# Recognition of a Trm112p-like protein by a helical minibinder

A surface that mixes hydrocarbon, exposed backbone and charge poses a compound problem: a partner must cover the nonpolar groups while compensating the polar ones for the water they lose. The Trm112p-like protein from Planctomycetota presented such a site to a 65-residue minibinder with two helices.

Target sequence: MSQDDLLALIQCPITQQKLVYADQTLIEEINQRIEQNDVRDQQDQRVQAPLEGGLVSADGKFLYAIRGGIPTLVADRAIALVA

Starting binder: MDEELEKLKLLLLIIIIIHHLIVTDIKREMKKAGVSEDDIKKLDQIIDAVEEFLIKIYKEIKDQS

Structure prediction before any mutation:
Amino acid sequence: MSQDDLLALIQCPITQQKLVYADQTLIEEINQRIEQNDVRDQQDQRVQAPLEGGLVSADGKFLYAIRGGIPTLVADRAIALVA
Amino acid sequence: MDEELEKLKLLLLIIIIIHHLIVTDIKREMKKAGVSEDDIKKLDQIIDAVEEFLIKIYKEIKDQS
Repeated sequence: MSQDDLLALIQCPITQQKLVYADQTLIEEINQRIEQNDVRDQQDQRVQAPLEGGLVSADGKFLYAIRGGIPTLVADRAIALVA
Repeated sequence: MDEELEKLKLLLLIIIIIHHLIVTDIKREMKKAGVSEDDIKKLDQIIDAVEEFLIKIYKEIKDQS
């Protein structure tokens, strides 16, 4: 069983939708905003650590950070991807 | 063969993911029960310390490959 196989079994904790990997362009954009302190999670806490990757809900609304190969699948730490 | 190391990495990843999902459920139930936001934040600090510890172990094992 691979890590990708494990992640395929897991759903967005907010919407219960399937998760897909975020593309690198999105991660770079989010990381630039993190550097400028312009990113907040669902608890309105400032996201201070850069992302190495991410998982996005199928509706494209929520991003979950991947750091060191570990996804942070906590609803309160999700990053909303507004339009 | 490093097959046992790969199984350990996967097991730790599963534990961390379960920890994250349980945290979401626990906080949701505490809010429903009327637990104060201040008490939820105190518990959240303990949960974060456990997460940080698990992540540190996972990274150390991952680097041993």

All structures and changes in binding described here were computed, and none was checked by experiment. Each design was made from, and compared with, the best so far, called the reference. Residues belong to the binder unless assigned to the target.

## L13M+I14F

The calculation disfavored L13M+I14F, and the starting binder remained the reference. In the first helix, L13 had rested on target Q3 and I70, and I14 on target L6. The mutant could not be placed reliably. Both replacements were hydrophobic, so shape may have mattered more than polarity.

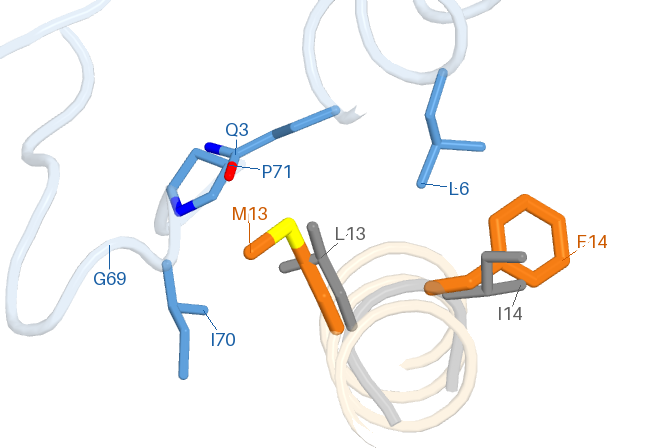
L13M+I14F near target Q3, L6 and I70, with old side chains gray, new ones orange and target residues blue. Dashes in these pictures mark polar contacts in a single prediction; only those that persist from model to model count as bonds in the text.

## T24N+I55T

T24N+I55T was predicted to improve binding and became the reference. T24 had hydrogen-bonded to the backbone of target A75. N24 bonded to the backbone of both target L73 and A75 and touched target V74, plausibly because its amide reached farther. In the second helix, T55 still met target I70. Neither mutation was tested alone.

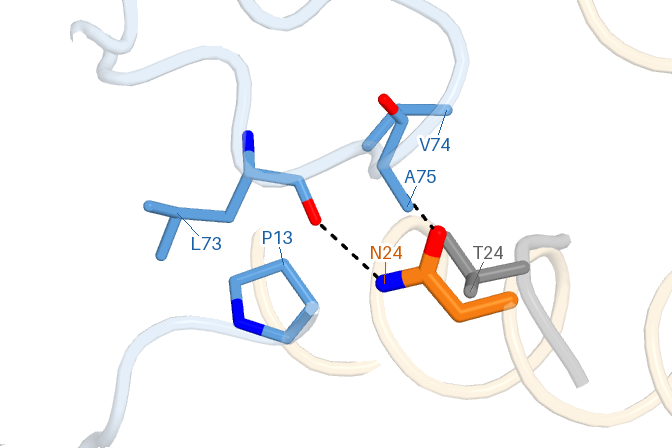
T24N beside target L73, V74 and A75.

## K31R+K59H+E60D

The calculation favored K31R+K59H+E60D, and all three were carried forward. Where K31 had grazed target D76, R31 formed a salt bridge, a pairing well suited to its guanidinium group. H59 gained contact with target G68, although K62 lost its hydrogen bond there. Position 60 stayed unengaged.

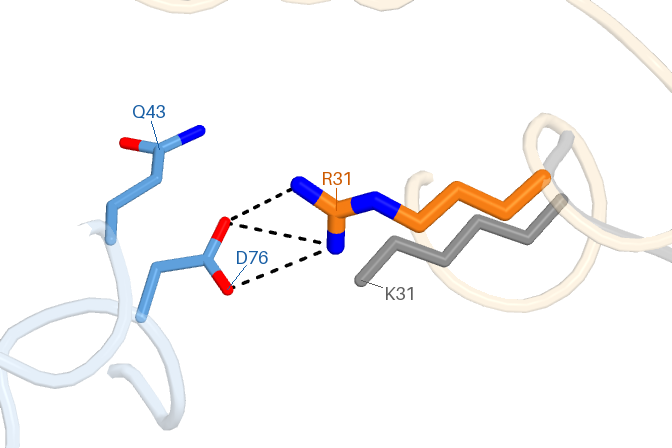
K31R with target Q43 and D76.

## L13I+N24S

L13I+N24S was predicted to impair binding greatly and was discarded. L13 had touched target Q3, L6 and I70, while N24 held the loop backbone. No dependable complex emerged, so the shorter reach of serine and the altered branching of isoleucine were only possible causes.

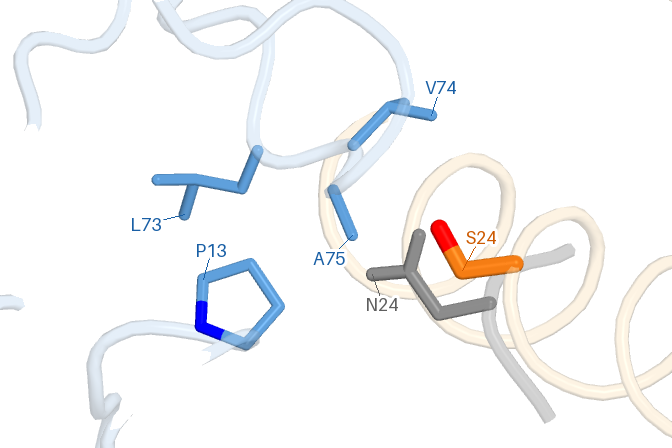
N24S beside target L73, V74 and A75.

## L13V+I17V+N24L

L13V+I17V+N24L was strongly disfavored, leaving the reference in place. The valines shortened two nonpolar side chains, including the one covering target L6, I10 and L73, and leucine could not supply the hydrogen bonds of the N24 amide. The mutant's placement was too uncertain to show which loss mattered.

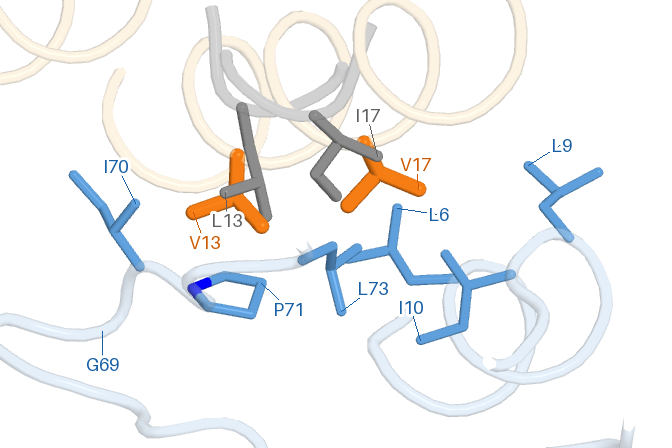
I17V and L13V near target L6, I10, I70 and L73.

## L10M+L13V+I17T

A large predicted impairment of binding ruled out L10M+L13V+I17T. All three new side chains merely skimmed the surface, loosening contacts with target M1, I70 and L73, respectively. I14 also left target L6. Thinner coverage of the nonpolar patch was a likely explanation.

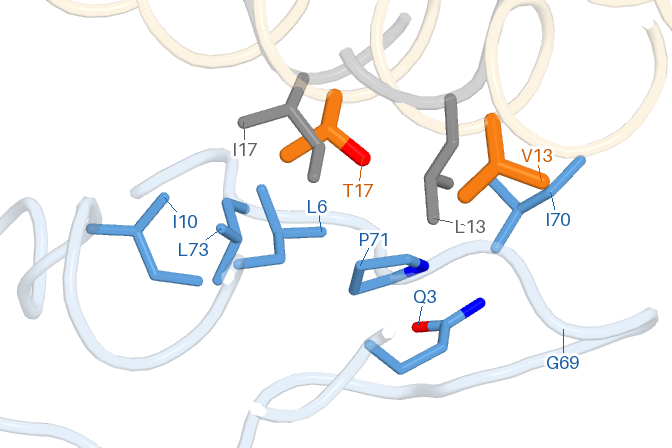
I17T and L13V near target L6, I70, P71 and L73.

## L10E+K62M

L10E+K62M left predicted binding essentially unchanged and was not adopted. E10 kept the leucine's contact with target M1 and added a hydrogen bond to its backbone, while position 62 remained free. L13 and I14 both lost target L6, perhaps offsetting the new bond.

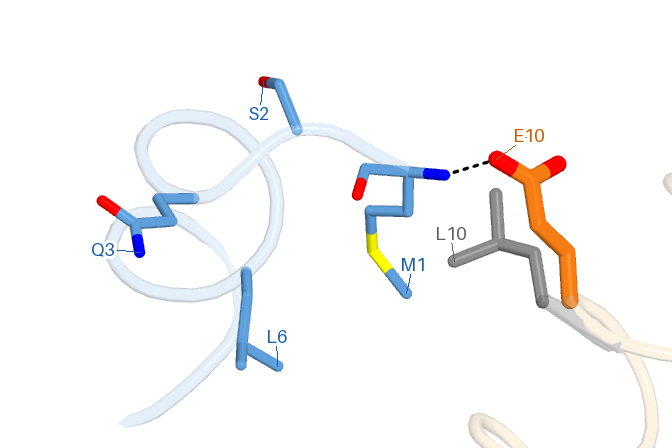
L10E beside target M1, S2, Q3 and L6.

## L12V+L21M+V35A

L12V+L21M+V35A was favored by the calculation and became the reference. Positions 12 and 21 in the first helix and 35 in the loop made no lasting target contact before or after, so contacts did not explain the gain.

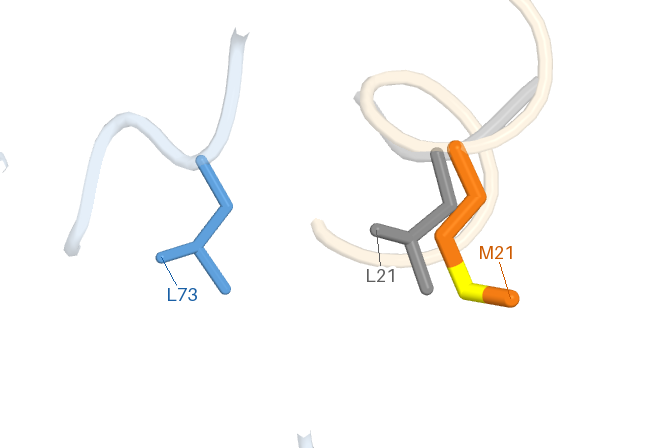
L21M with target L73.

## L13M+R31F

With L13M+R31F, binding was predicted to be impaired, and the reference stood. Residue 13 moved from target Q3 and L6 to target I70 and P71. Uncharged F31 gave up the salt bridge to target D76 and found no other partner. Either change could have been responsible.

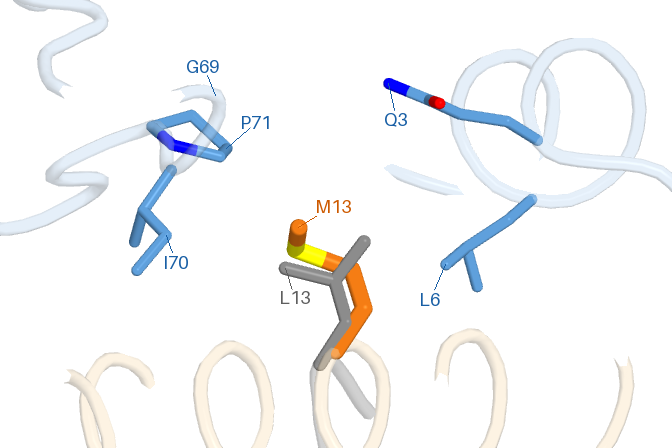
L13M among target Q3, L6, I70 and P71.

## N24S+K41Q

The calculation strongly disfavored N24S+K41Q, which was dropped. S24 hydrogen-bonded to target D76 instead of the backbone of target L73 and A75, and residue 41 lost target Q43. The binder shifted, taking I14 and I17 off target L6. This suggested that N24 had helped to align the helix.

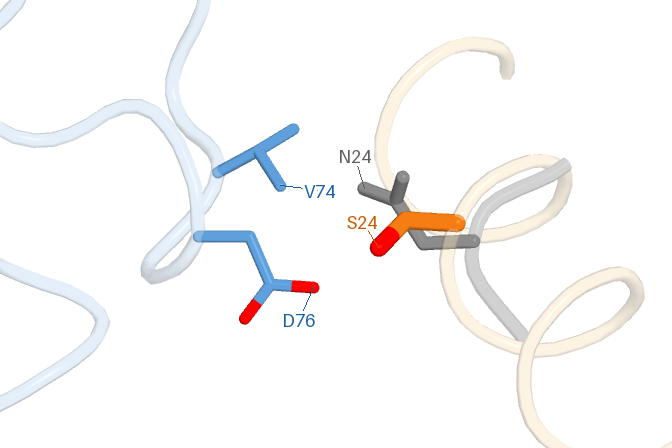
N24S near target V74 and D76, with the old binder superimposed on the new pose.

## K27F+D44A

K27F+D44A was predicted to impair binding and was set aside. Two salt bridges disappeared, from K27 to target D76 and from D44 to target R77. F27 only brushed the aspartate, and A44 had no steady partner. Removing the lysine's charge from beside target R77 apparently did not compensate.

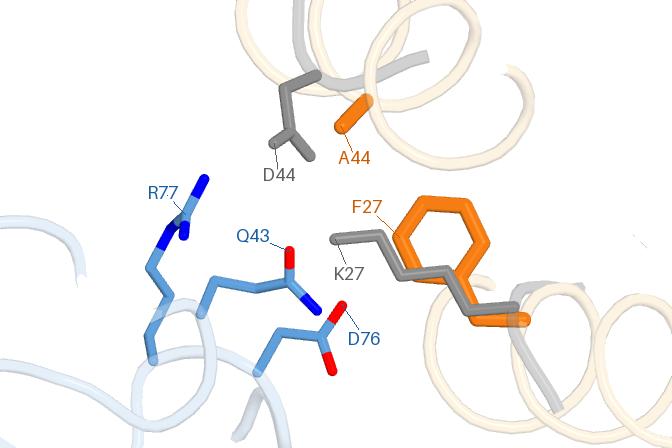
K27F+D44A with target Q43, D76 and R77.

## M1S+I26T

The calculation favored M1S+I26T, and both mutations were kept. Neither the binder's first residue nor position 26 in its first helix engaged the target in either form, leaving the result unexplained by contacts.

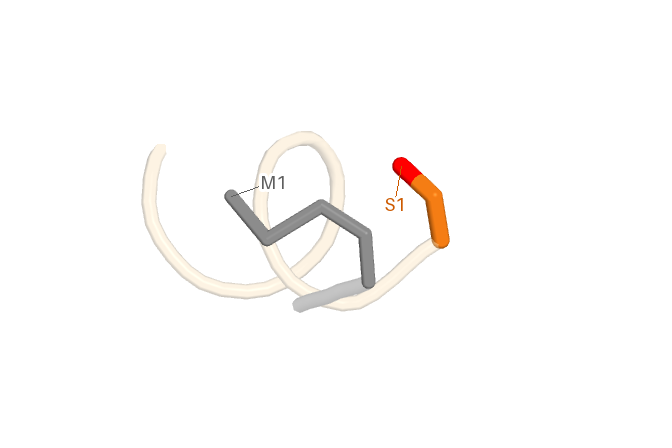
M1S, with the old binder superimposed on the new pose and no target residue close enough to draw.

## E52R+D63A

E52R+D63A, predicted to improve binding, entered the reference. Both second-helix positions lacked steady target contacts throughout. The binder's net charge moved in the positive direction, but any electrostatic benefit was conjectural.

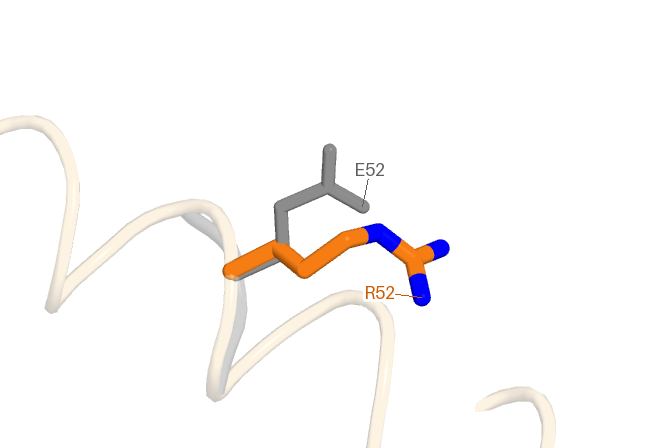
E52R, with no target residue near enough to show.

## V23I+L43F

V23I+L43F was about neutral in the calculation, so the reference was retained. The larger I23 settled against target V74, which valine had scarcely reached, while position 43 stayed off the target. D44 came close to the like charge of target D76, possibly cancelling the added packing.

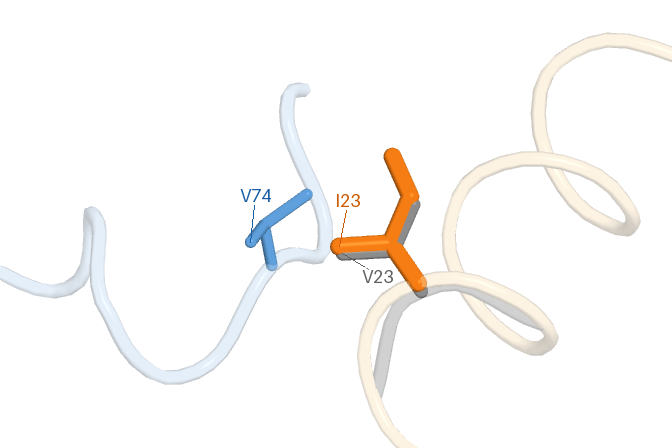
V23I beside target V74.

## L10V+V23L+T55N

L10V+V23L+T55N was disfavored and went no further. L23 gained packing against target V74, and N55 preserved contact with target I70, but the shorter V10 almost lost target M1. That loss, or a polar amide against the target's isoleucine, may have outweighed the gain.

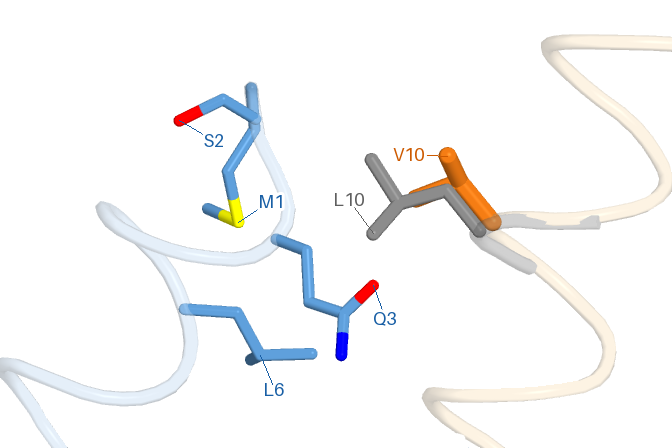
L10V near target M1, S2, Q3 and L6.

## L10I+N24V+H59Y

Binding was predicted to be severely impaired by L10I+N24V+H59Y, which was rejected. L10 and H59 had touched target M1 and G68, respectively, but the mutant gave no trustworthy arrangement to compare. Valine's inability to replace the N24 hydrogen bonds was one plausible cause, and the bulk of tyrosine another.

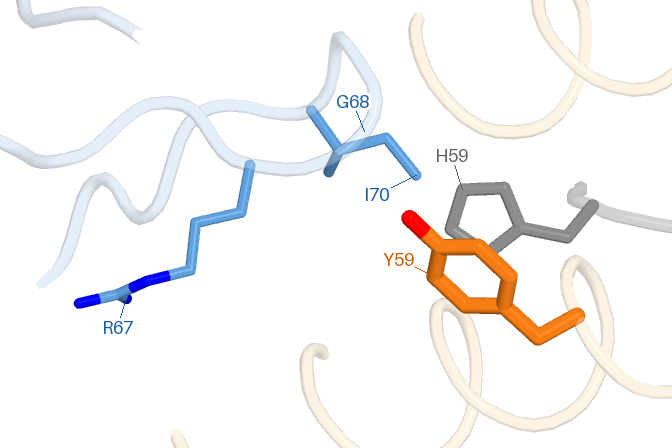
H59Y near target R67, G68 and I70.

## I17A+Y58Q

I17A+Y58Q was heavily disfavored and was not retained. I17 had covered target L6, I10 and L73, whereas alanine hardly reached target I10. Q58 still met target I70, though without an aromatic ring, and L13 and H59 also lost contacts. Reduced nonpolar burial probably contributed.

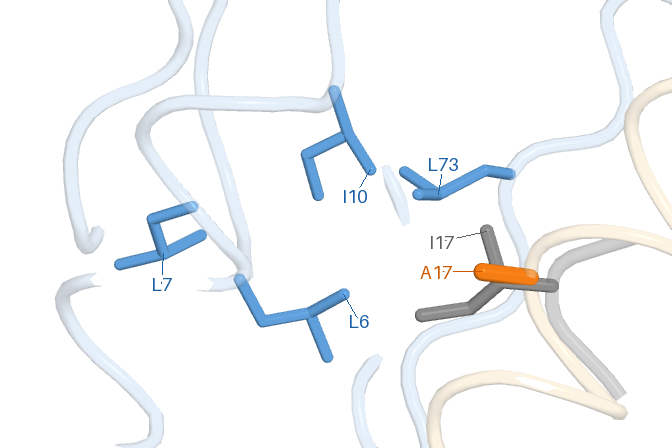
I17A facing target L6, I10 and L73.

## What the predictions favored

The best design was the reference established by E52R+D63A, which the calculation favored greatly over the start. It carried M1S+L12V+L21M+T24N+I26T+K31R+V35A+E52R+I55T+K59H+E60D+D63A.

Final binder: SDEELEKLKLLVLIIIIIHHMIVNDTKREMRKAGASEDDIKKLDQIIDAVERFLTKIYHDIKAQS

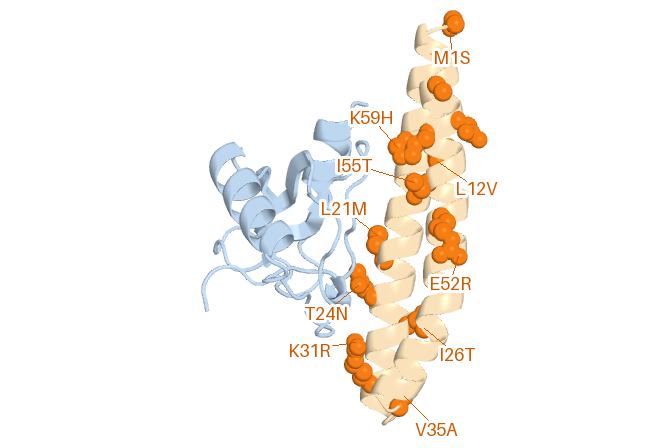
The final complex, with the target pale blue, the binder pale orange and side chains that differ from the start as orange spheres.

The predictions favored a full-sized aliphatic face on the first helix, centred on L13 and I17 and flanked by L10, I14 and I16, covering target M1, L6, I10, I70 and L73. Beside it, polar side chains paired with exposed backbone: H20, which was never varied, with target P71 and L73, and N24 with target L73 and A75. Positive charges at 27 and 31 met target D76. From the second helix, T55 and Y58 lay against target I70, H59 against target G68, and K41 against target Q43.

The predictions disfavored designs that reshaped L13, shortened I17, replaced N24 with serine or a hydrocarbon side chain, or exchanged either positive charge for phenylalanine. Because mutations always came in groups, these preferences were inferences. Together they pointed to a binder with leucine and isoleucine over the nonpolar patch, an amide within reach of the backbone, and cations beside the target's aspartate.